Client: A tyrosine sits on a loop of my target, a DUF7352 domain-containing protein, and I have a nanobody designed against that face.

The target sequence is: MITIHKYPIKMHELFSLKMPAGATMLHVAVQHNIPQLWVRVDTSQPEREYLFGIFGTGHDLNKTMNPVDSYNPVALAPHLGSFMIHNDNLVFHLFGGIYA

The starting nanobody is: QVQLVESGGGSVQAGGSLRLSCAASGNILDFFQLGWFRQAPGKEREGVAALFIKSGATYYADSVKGRFTVSLDNAKNTVYLQMNSLKPEDTALYYCAAYEVRKTKEDGQIKLIEYWGQGTQVTVSA

Here is the predicted structure of the unmutated complex.
Amino acid sequence: MITIHKYPIKMHELFSLKMPAGATMLHVAVQHNIPQLWVRVDTSQPEREYLFGIFGTGHDLNKTMNPVDSYNPVALAPHLGSFMIHNDNLVFHLFGGIYA
Amino acid sequence: QVQLVESGGGSVQAGGSLRLSCAASGNILDFFQLGWFRQAPGKEREGVAALFIKSGATYYADSVKGRFTVSLDNAKNTVYLQMNSLKPEDTALYYCAAYEVRKTKEDGQIKLIEYWGQGTQVTVSA
Repeated sequence: MITIHKYPIKMHELFSLKMPAGATMLHVAVQHNIPQLWVRVDTSQPEREYLFGIFGTGHDLNKTMNPVDSYNPVALAPHLGSFMIHNDNLVFHLFGGIYA
Repeated sequence: QVQLVESGGGSVQAGGSLRLSCAASGNILDFFQLGWFRQAPGKEREGVAALFIKSGATYYADSVKGRFTVSLDNAKNTVYLQMNSLKPEDTALYYCAAYEVRKTKEDGQIKLIEYWGQGTQVTVSA
């Protein structure tokens, strides 16, 4: 069945979600204070692991990950959307949606 | 234990072409990303091009778009960087890097294990 699933987003520079293969990333928004990702999926497809990362505005995408000054390759993946939390005081950007 | 070996660097006149190769000792299809980075003297290392192995997606820095192309030869376990219309500003030490996904047993956290080659020099004269 082709349908739309919703996945809560983890607030990490690197995390994964399991979704059916061939998923299409649709939208990122905050719903009831929880960042969510809407995805078009085919539920007949086997689950695959997809990588994501969240970065704040002004973050140096060439230098990431405290305490180590290392590059995070998810920063070069497609931008999926941006969202705000804590009364719009914090702005984040979701990247990734690519197979792990 | 994974080894990456770059080759194909050298000196070329502005407007020329070079093809860099990155040969991997492990199965290249097991990586998450393989990419090209460069560092010029006195500058920070920067990403040049990348291939996300399992999705086929690519990345190019704005300064190289339309001039550089990354490609995979699975039979040779090698990623290439084709560099056309070279400029003196492209002069740098070029590195190949690969990223492997590892899950921790403890809580299923995702970590990326990075591997680097030793680099190959590209020099573009005016």

How should I read the comparisons?

Consultant: Every binding verdict rests on the interface of a predicted structure, so both structures and outcomes are computed, not measured. Numbering runs sequentially along each chain, without an antibody scheme. Mutations are always in the nanobody, and each mutant is compared with the template, the best design so far, which stays until a better one replaces it.

Client: Estimate whether tyrosine in place of Glu114, in CDR3, improves, impairs or maintains binding.

Consultant: It likely impairs it. Glu114 has no stable contact here, and the mutant cannot be placed reliably on the target, so contacts offer no explanation.

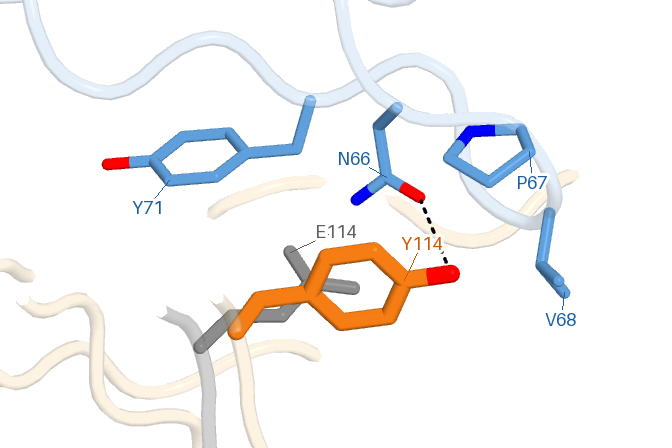
Tyrosine in place of Glu114 near target Val68 and Tyr71, with the old side chain gray, the new orange and the target blue. Only one of the repeated predictions is pictured each time, with dashes for its possible hydrogen bonds; the text follows the consensus of the predictions, so the two can differ.

Client: Does valine in place of Phe32, in CDR1, strengthen or weaken the complex?

Consultant: Neither, in the prediction. The ring lies against target Leu51, Pro73, Val74, Ile98, Tyr99 and Ala100. Valine reaches only Leu51 and Ala100, and the nanobody shifts. Those two hydrophobic contacts may suffice, but the template keeps phenylalanine.

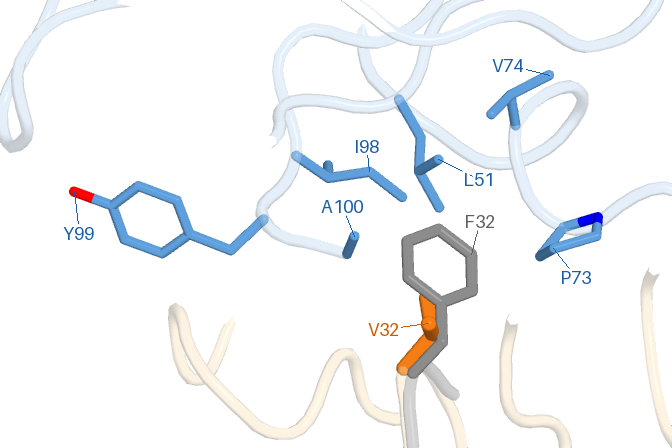
Valine in place of Phe32, with target Leu51, Pro73 and Ala100.

Client: With glutamine in place of Tyr99 and leucine in place of Val101, both in CDR3, does the mutant bind more tightly than the template?

Consultant: No, far less tightly, by prediction. The tyrosine rests on target Tyr71 and Pro73, the valine on target Ala100. The mutant has no dependable pose. Losing the aromatic ring may hurt, but the mutations cannot be separated.

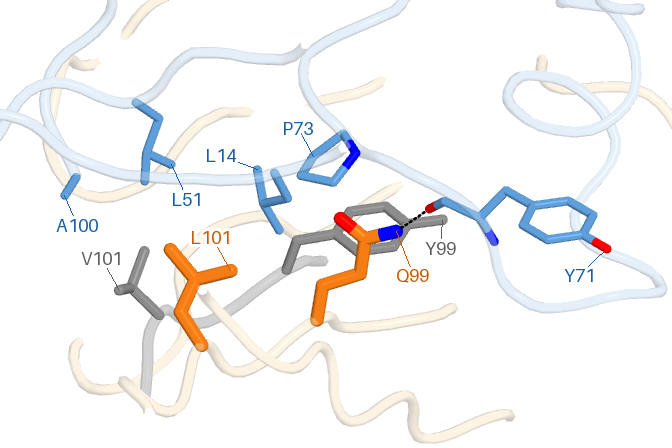
Glutamine in place of Tyr99 and leucine in place of Val101, with target Tyr71, Pro73 and Ala100.

Client: Evaluate the effect on affinity of arginine in place of both Lys103 and Gln109, in CDR3.

Consultant: Predicted affinity increases, and this becomes the template. Arg103 keeps lysine's salt bridge to target Glu49 without its closeness to the like-charged target Lys18. Arg109 lies against target His12, where glutamine had no lasting contact. Less repulsion, more packing or both could be responsible.

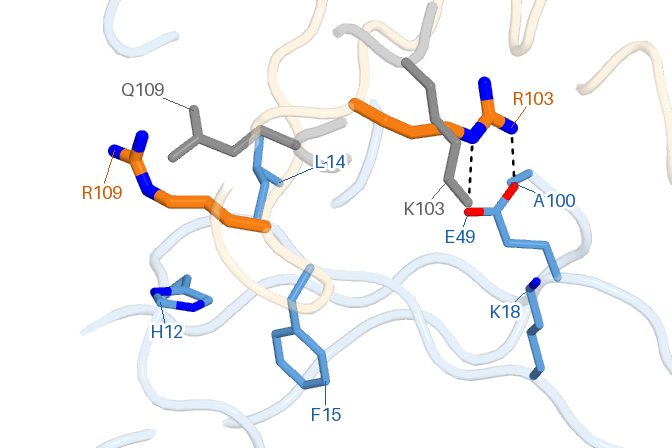
Arginine in place of Lys103 and Gln109, with target His12, Lys18 and Glu49.

Client: What do you expect from leucine in place of Phe32, with threonine in place of CDR3's Glu106?

Consultant: They likely impair binding. Leucine drops target Val74 and Ile98, and threonine loses a faint touch on target His12. Nearby, nanobody Asp107 loses its salt bridge to target Lys10, and nanobody Gly108 its backbone hydrogen bond to target Ser16. Since valine was tolerated at 32, the disturbed CDR3 may matter more than the missing ring.

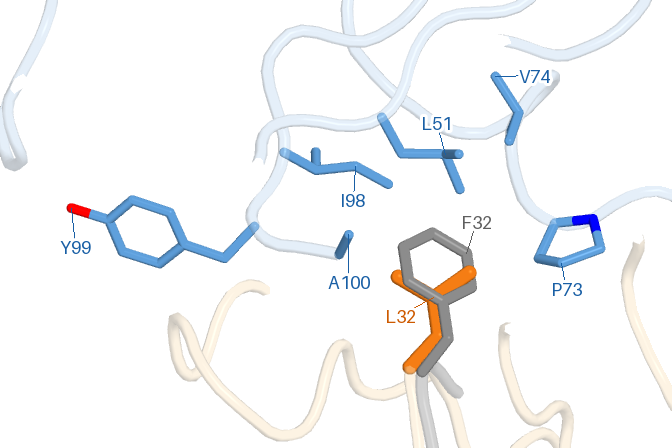
Leucine in place of Phe32, with target Leu51, Val74 and Ile98.

Client: Does arginine in place of both Phe32 and CDR2's Tyr59 strengthen or weaken the complex?

Consultant: It is predicted to weaken it greatly, leaving no trustworthy pose. Phe32 covers the patch around target Leu51 and Ile98, and Tyr59 touches target Leu76. Charges probably suit these nonpolar surfaces poorly, though either arginine could be the cause.

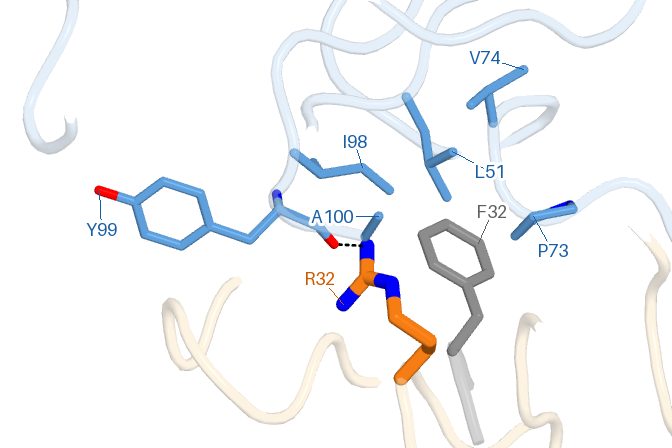
Arginine in place of Phe32, with target Leu51, Val74 and Ile98.

Client: Does alanine in place of Gln33, in CDR1, give tighter binding?

Consultant: Yes, much tighter in the model, so it joins the template. Glutamine presses on target Pro73, which alanine only grazes. Meanwhile nanobody Tyr59, Tyr99 and Glu114 gain contacts with target Ala77, Tyr71 and Ser70, respectively. Removing polar bulk plausibly lets the surfaces settle together.

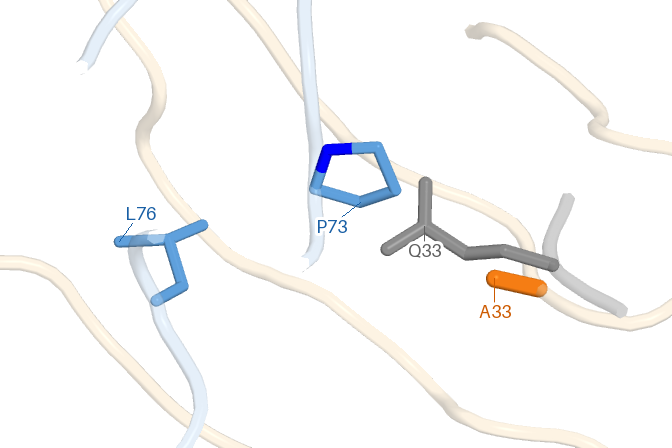
Alanine in place of Gln33, with target Pro73 and Leu76.

Client: Evaluate tryptophan in place of the nanobody's Tyr99.

Consultant: Computed affinity increases, and the template takes this mutation too. Both residues hydrogen-bond to the backbone of target Tyr71 and cover target Pro73, but tryptophan trades packing on Tyr71 for target Asn72. Its broader ring may fit this loop better, despite a few contacts lost elsewhere.

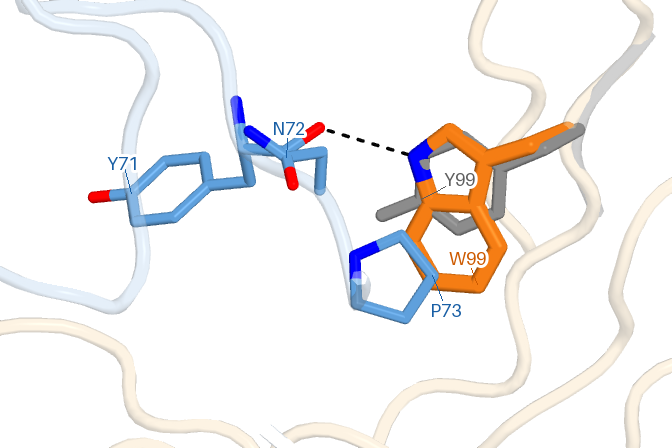
Tryptophan in place of Tyr99, with target Tyr71, Asn72 and Pro73.

Client: Estimate the effect of proline in place of Phe32, with asparagine in place of Asp107.

Consultant: They likely impair binding severely. Proline keeps target Leu51 and Ala100 but loses Ile98, and neutral asparagine gives up the salt bridge to target Lys10. Lost charge pairing or a constrained CDR1 backbone could each contribute.

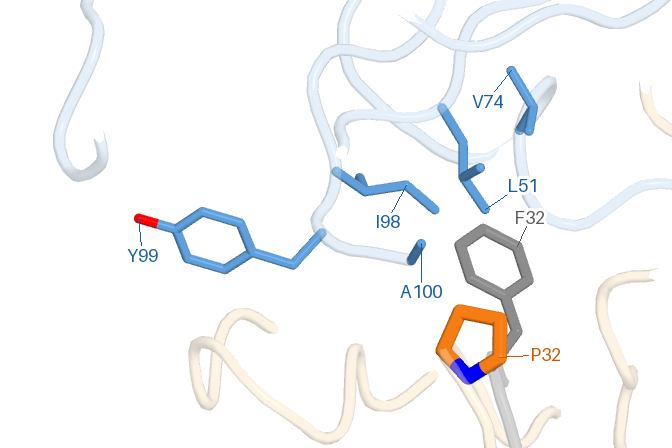
Proline in place of Phe32, with target Leu51, Ile98 and Ala100.

Client: Do tyrosine in place of Trp99 and lysine in place of Glu114 strengthen or weaken the complex?

Consultant: They weaken it sharply, in the prediction. In this template, Glu114 hydrogen-bonds to target Ser70 and, like Trp99, to the backbone of target Tyr71. All these bonds vanish. Tyrosine retains only target Pro73, and lysine merely skims the loop.

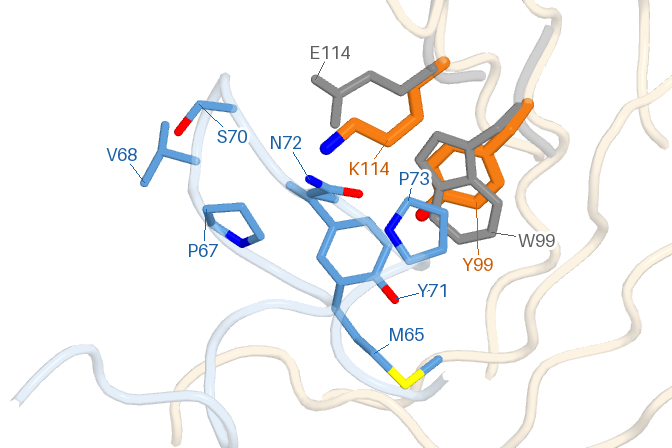
Tyrosine in place of Trp99 and lysine in place of Glu114, with target Ser70, Tyr71 and Pro73.

Client: With only lysine in place of Glu114, is binding tighter than the template's?

Consultant: No, it is modelled as far looser, so this mutation is damaging by itself. The hydrogen bonds to target Ser70 and Tyr71 disappear, and nanobody Trp99 leaves target Asn72. The loop probably needs an acceptor here, which glutamate is and lysine is not.

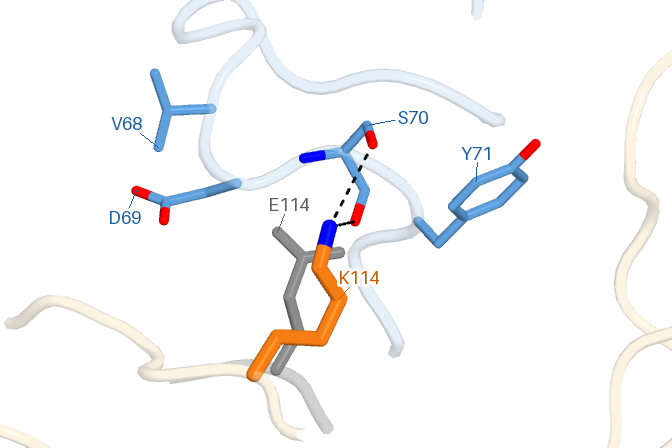
Lysine in place of Glu114, with target Asp69, Ser70 and Tyr71.

Client: How does proline in place of Ile110, in CDR3, affect affinity?

Consultant: Predicted affinity decreases. Proline still contacts target Leu14, Phe15 and Leu51, but lacks an amide hydrogen, which probably explains losing isoleucine's backbone hydrogen bond to Leu14. Nanobody Gly108 and Asp107 also release target Ser16 and Lys10, suggesting that pairing along this strand loosens.

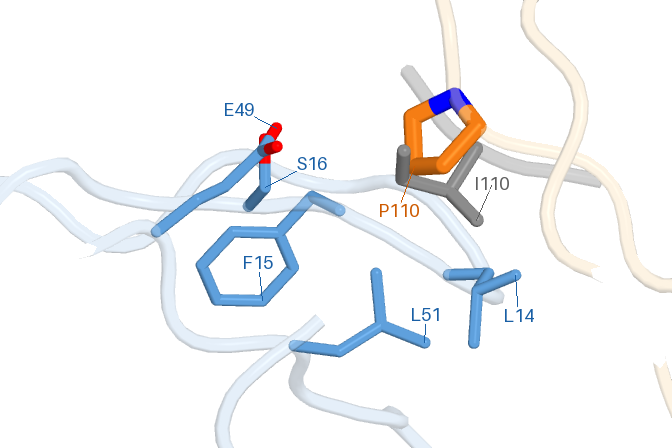
Proline in place of Ile110, with target Leu14, Phe15 and Ser16.

Client: Would phenylalanine in place of Tyr59, with proline in place of Arg109, improve, impair or maintain binding?

Consultant: They likely impair it. Phenylalanine keeps target Leu76, Ala77 and Pro78 and adds Ile98, while proline still touches target His12. However, nanobody Gly108 loses its backbone bond to target Ser16. Proline may distort that stretch, though it is not tested alone.

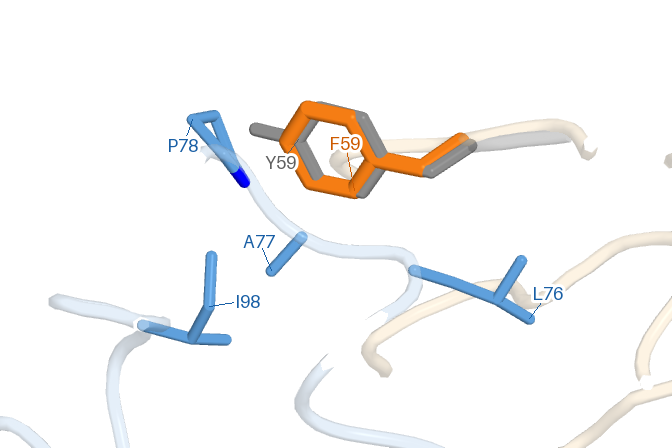
Phenylalanine in place of Tyr59, with target Leu76, Ala77, Pro78 and Ile98.

Client: Does leucine in place of Trp99 strengthen or weaken the complex?

Consultant: The model weakens it greatly. Leucine holds only target Pro73, losing Asn72 and the hydrogen bond to Tyr71. The nanobody shifts, and its framework Arg45 leaves target Tyr71. A smaller side chain with no donor seems unable to secure this loop.

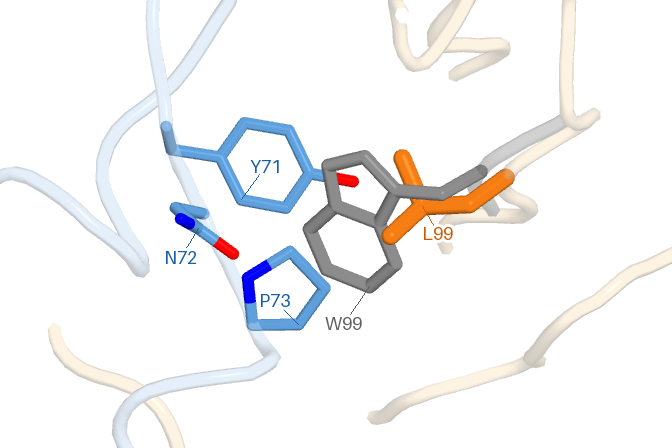
Leucine in place of Trp99, with target Tyr71, Asn72 and Pro73.

Client: Do phenylalanine in place of Trp99 and glutamine in place of Arg109 give tighter binding?

Consultant: No, looser binding is predicted. Glutamine preserves the contact with target His12, but phenylalanine keeps only target Pro73 and cannot hydrogen-bond to Tyr71. That suggests a ring alone is insufficient, although glutamine may share the cost.

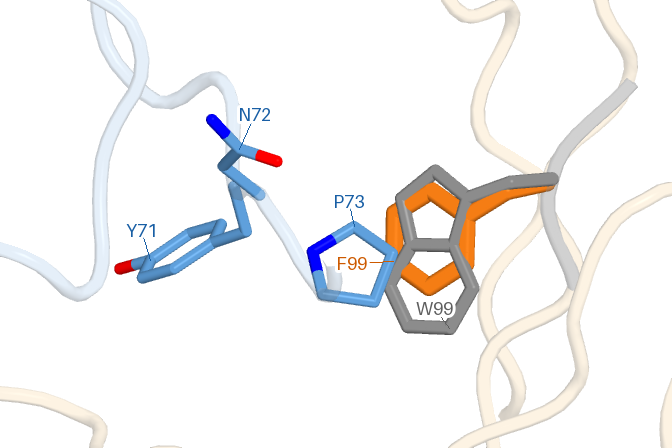
Phenylalanine in place of Trp99, with target Tyr71, Asn72 and Pro73.

Client: Evaluate valine in place of CDR2's Phe52, with glycine in place of Asp107.

Consultant: Expected affinity decreases steeply. The ring spans target Pro73, Ala77 and Ile98, whereas valine reaches just Ile98. Glycine forfeits the salt bridge to target Lys10. Both losses could matter.

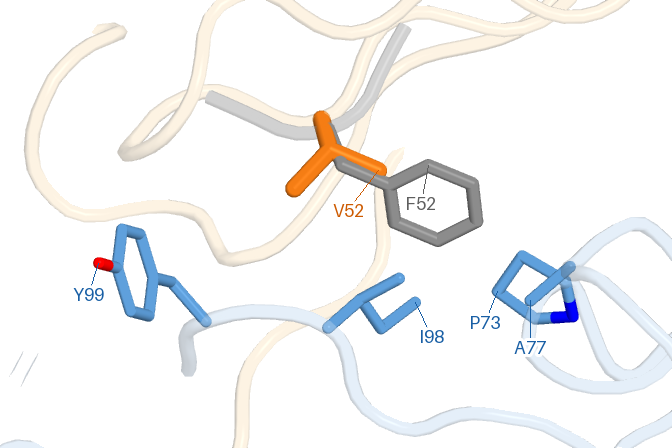
Valine in place of Phe52, with target Pro73, Ala77 and Ile98.

Client: Which design is best overall?

Consultant: The template carrying Ala33, Trp99, Arg103 and Arg109. Its modelled interface is confident, and it is predicted to bind far better than the start.

Its sequence is: QVQLVESGGGSVQAGGSLRLSCAASGNILDFFALGWFRQAPGKEREGVAALFIKSGATYYADSVKGRFTVSLDNAKNTVYLQMNSLKPEDTALYYCAAWEVRRTKEDGRIKLIEYWGQGTQVTVSA

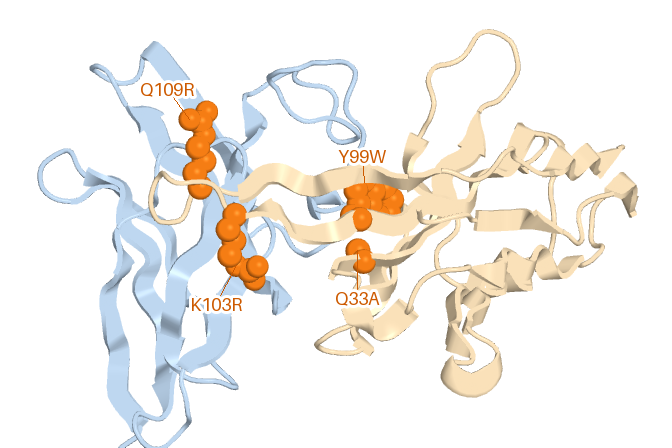
The final complex, target pale blue and nanobody pale orange, with side chains that differ from the start as orange spheres.

Client: What does this target want from a binder?

Consultant: The predictions favor a firm hold on the target loop from Ser70 to Pro73. That means tryptophan at nanobody position 99 for breadth and a hydrogen bond, glutamate at 114 as an acceptor, and a small residue at 33. Framework Phe37, Arg45 and Trp116 surround target Tyr71.

They also favor nonpolar cover from nanobody positions 32, 52 and 59 over target Leu51, Ile98 and Leu76 to Pro78, with some freedom of size at 32. Nanobody Gly108 and Ile110 pair their backbones with target Ser16 and Leu14. Nanobody Asp107, Arg103 and Arg109 meet target Lys10, Glu49 and His12, though their individual contributions are unresolved.

The predictions argue against lysine or tyrosine at nanobody position 114, smaller residues at 99 and proline at 110. On evidence from paired mutations only, they also disfavor putting arginine on the nonpolar patches, shrinking 52 or removing the charge at 107.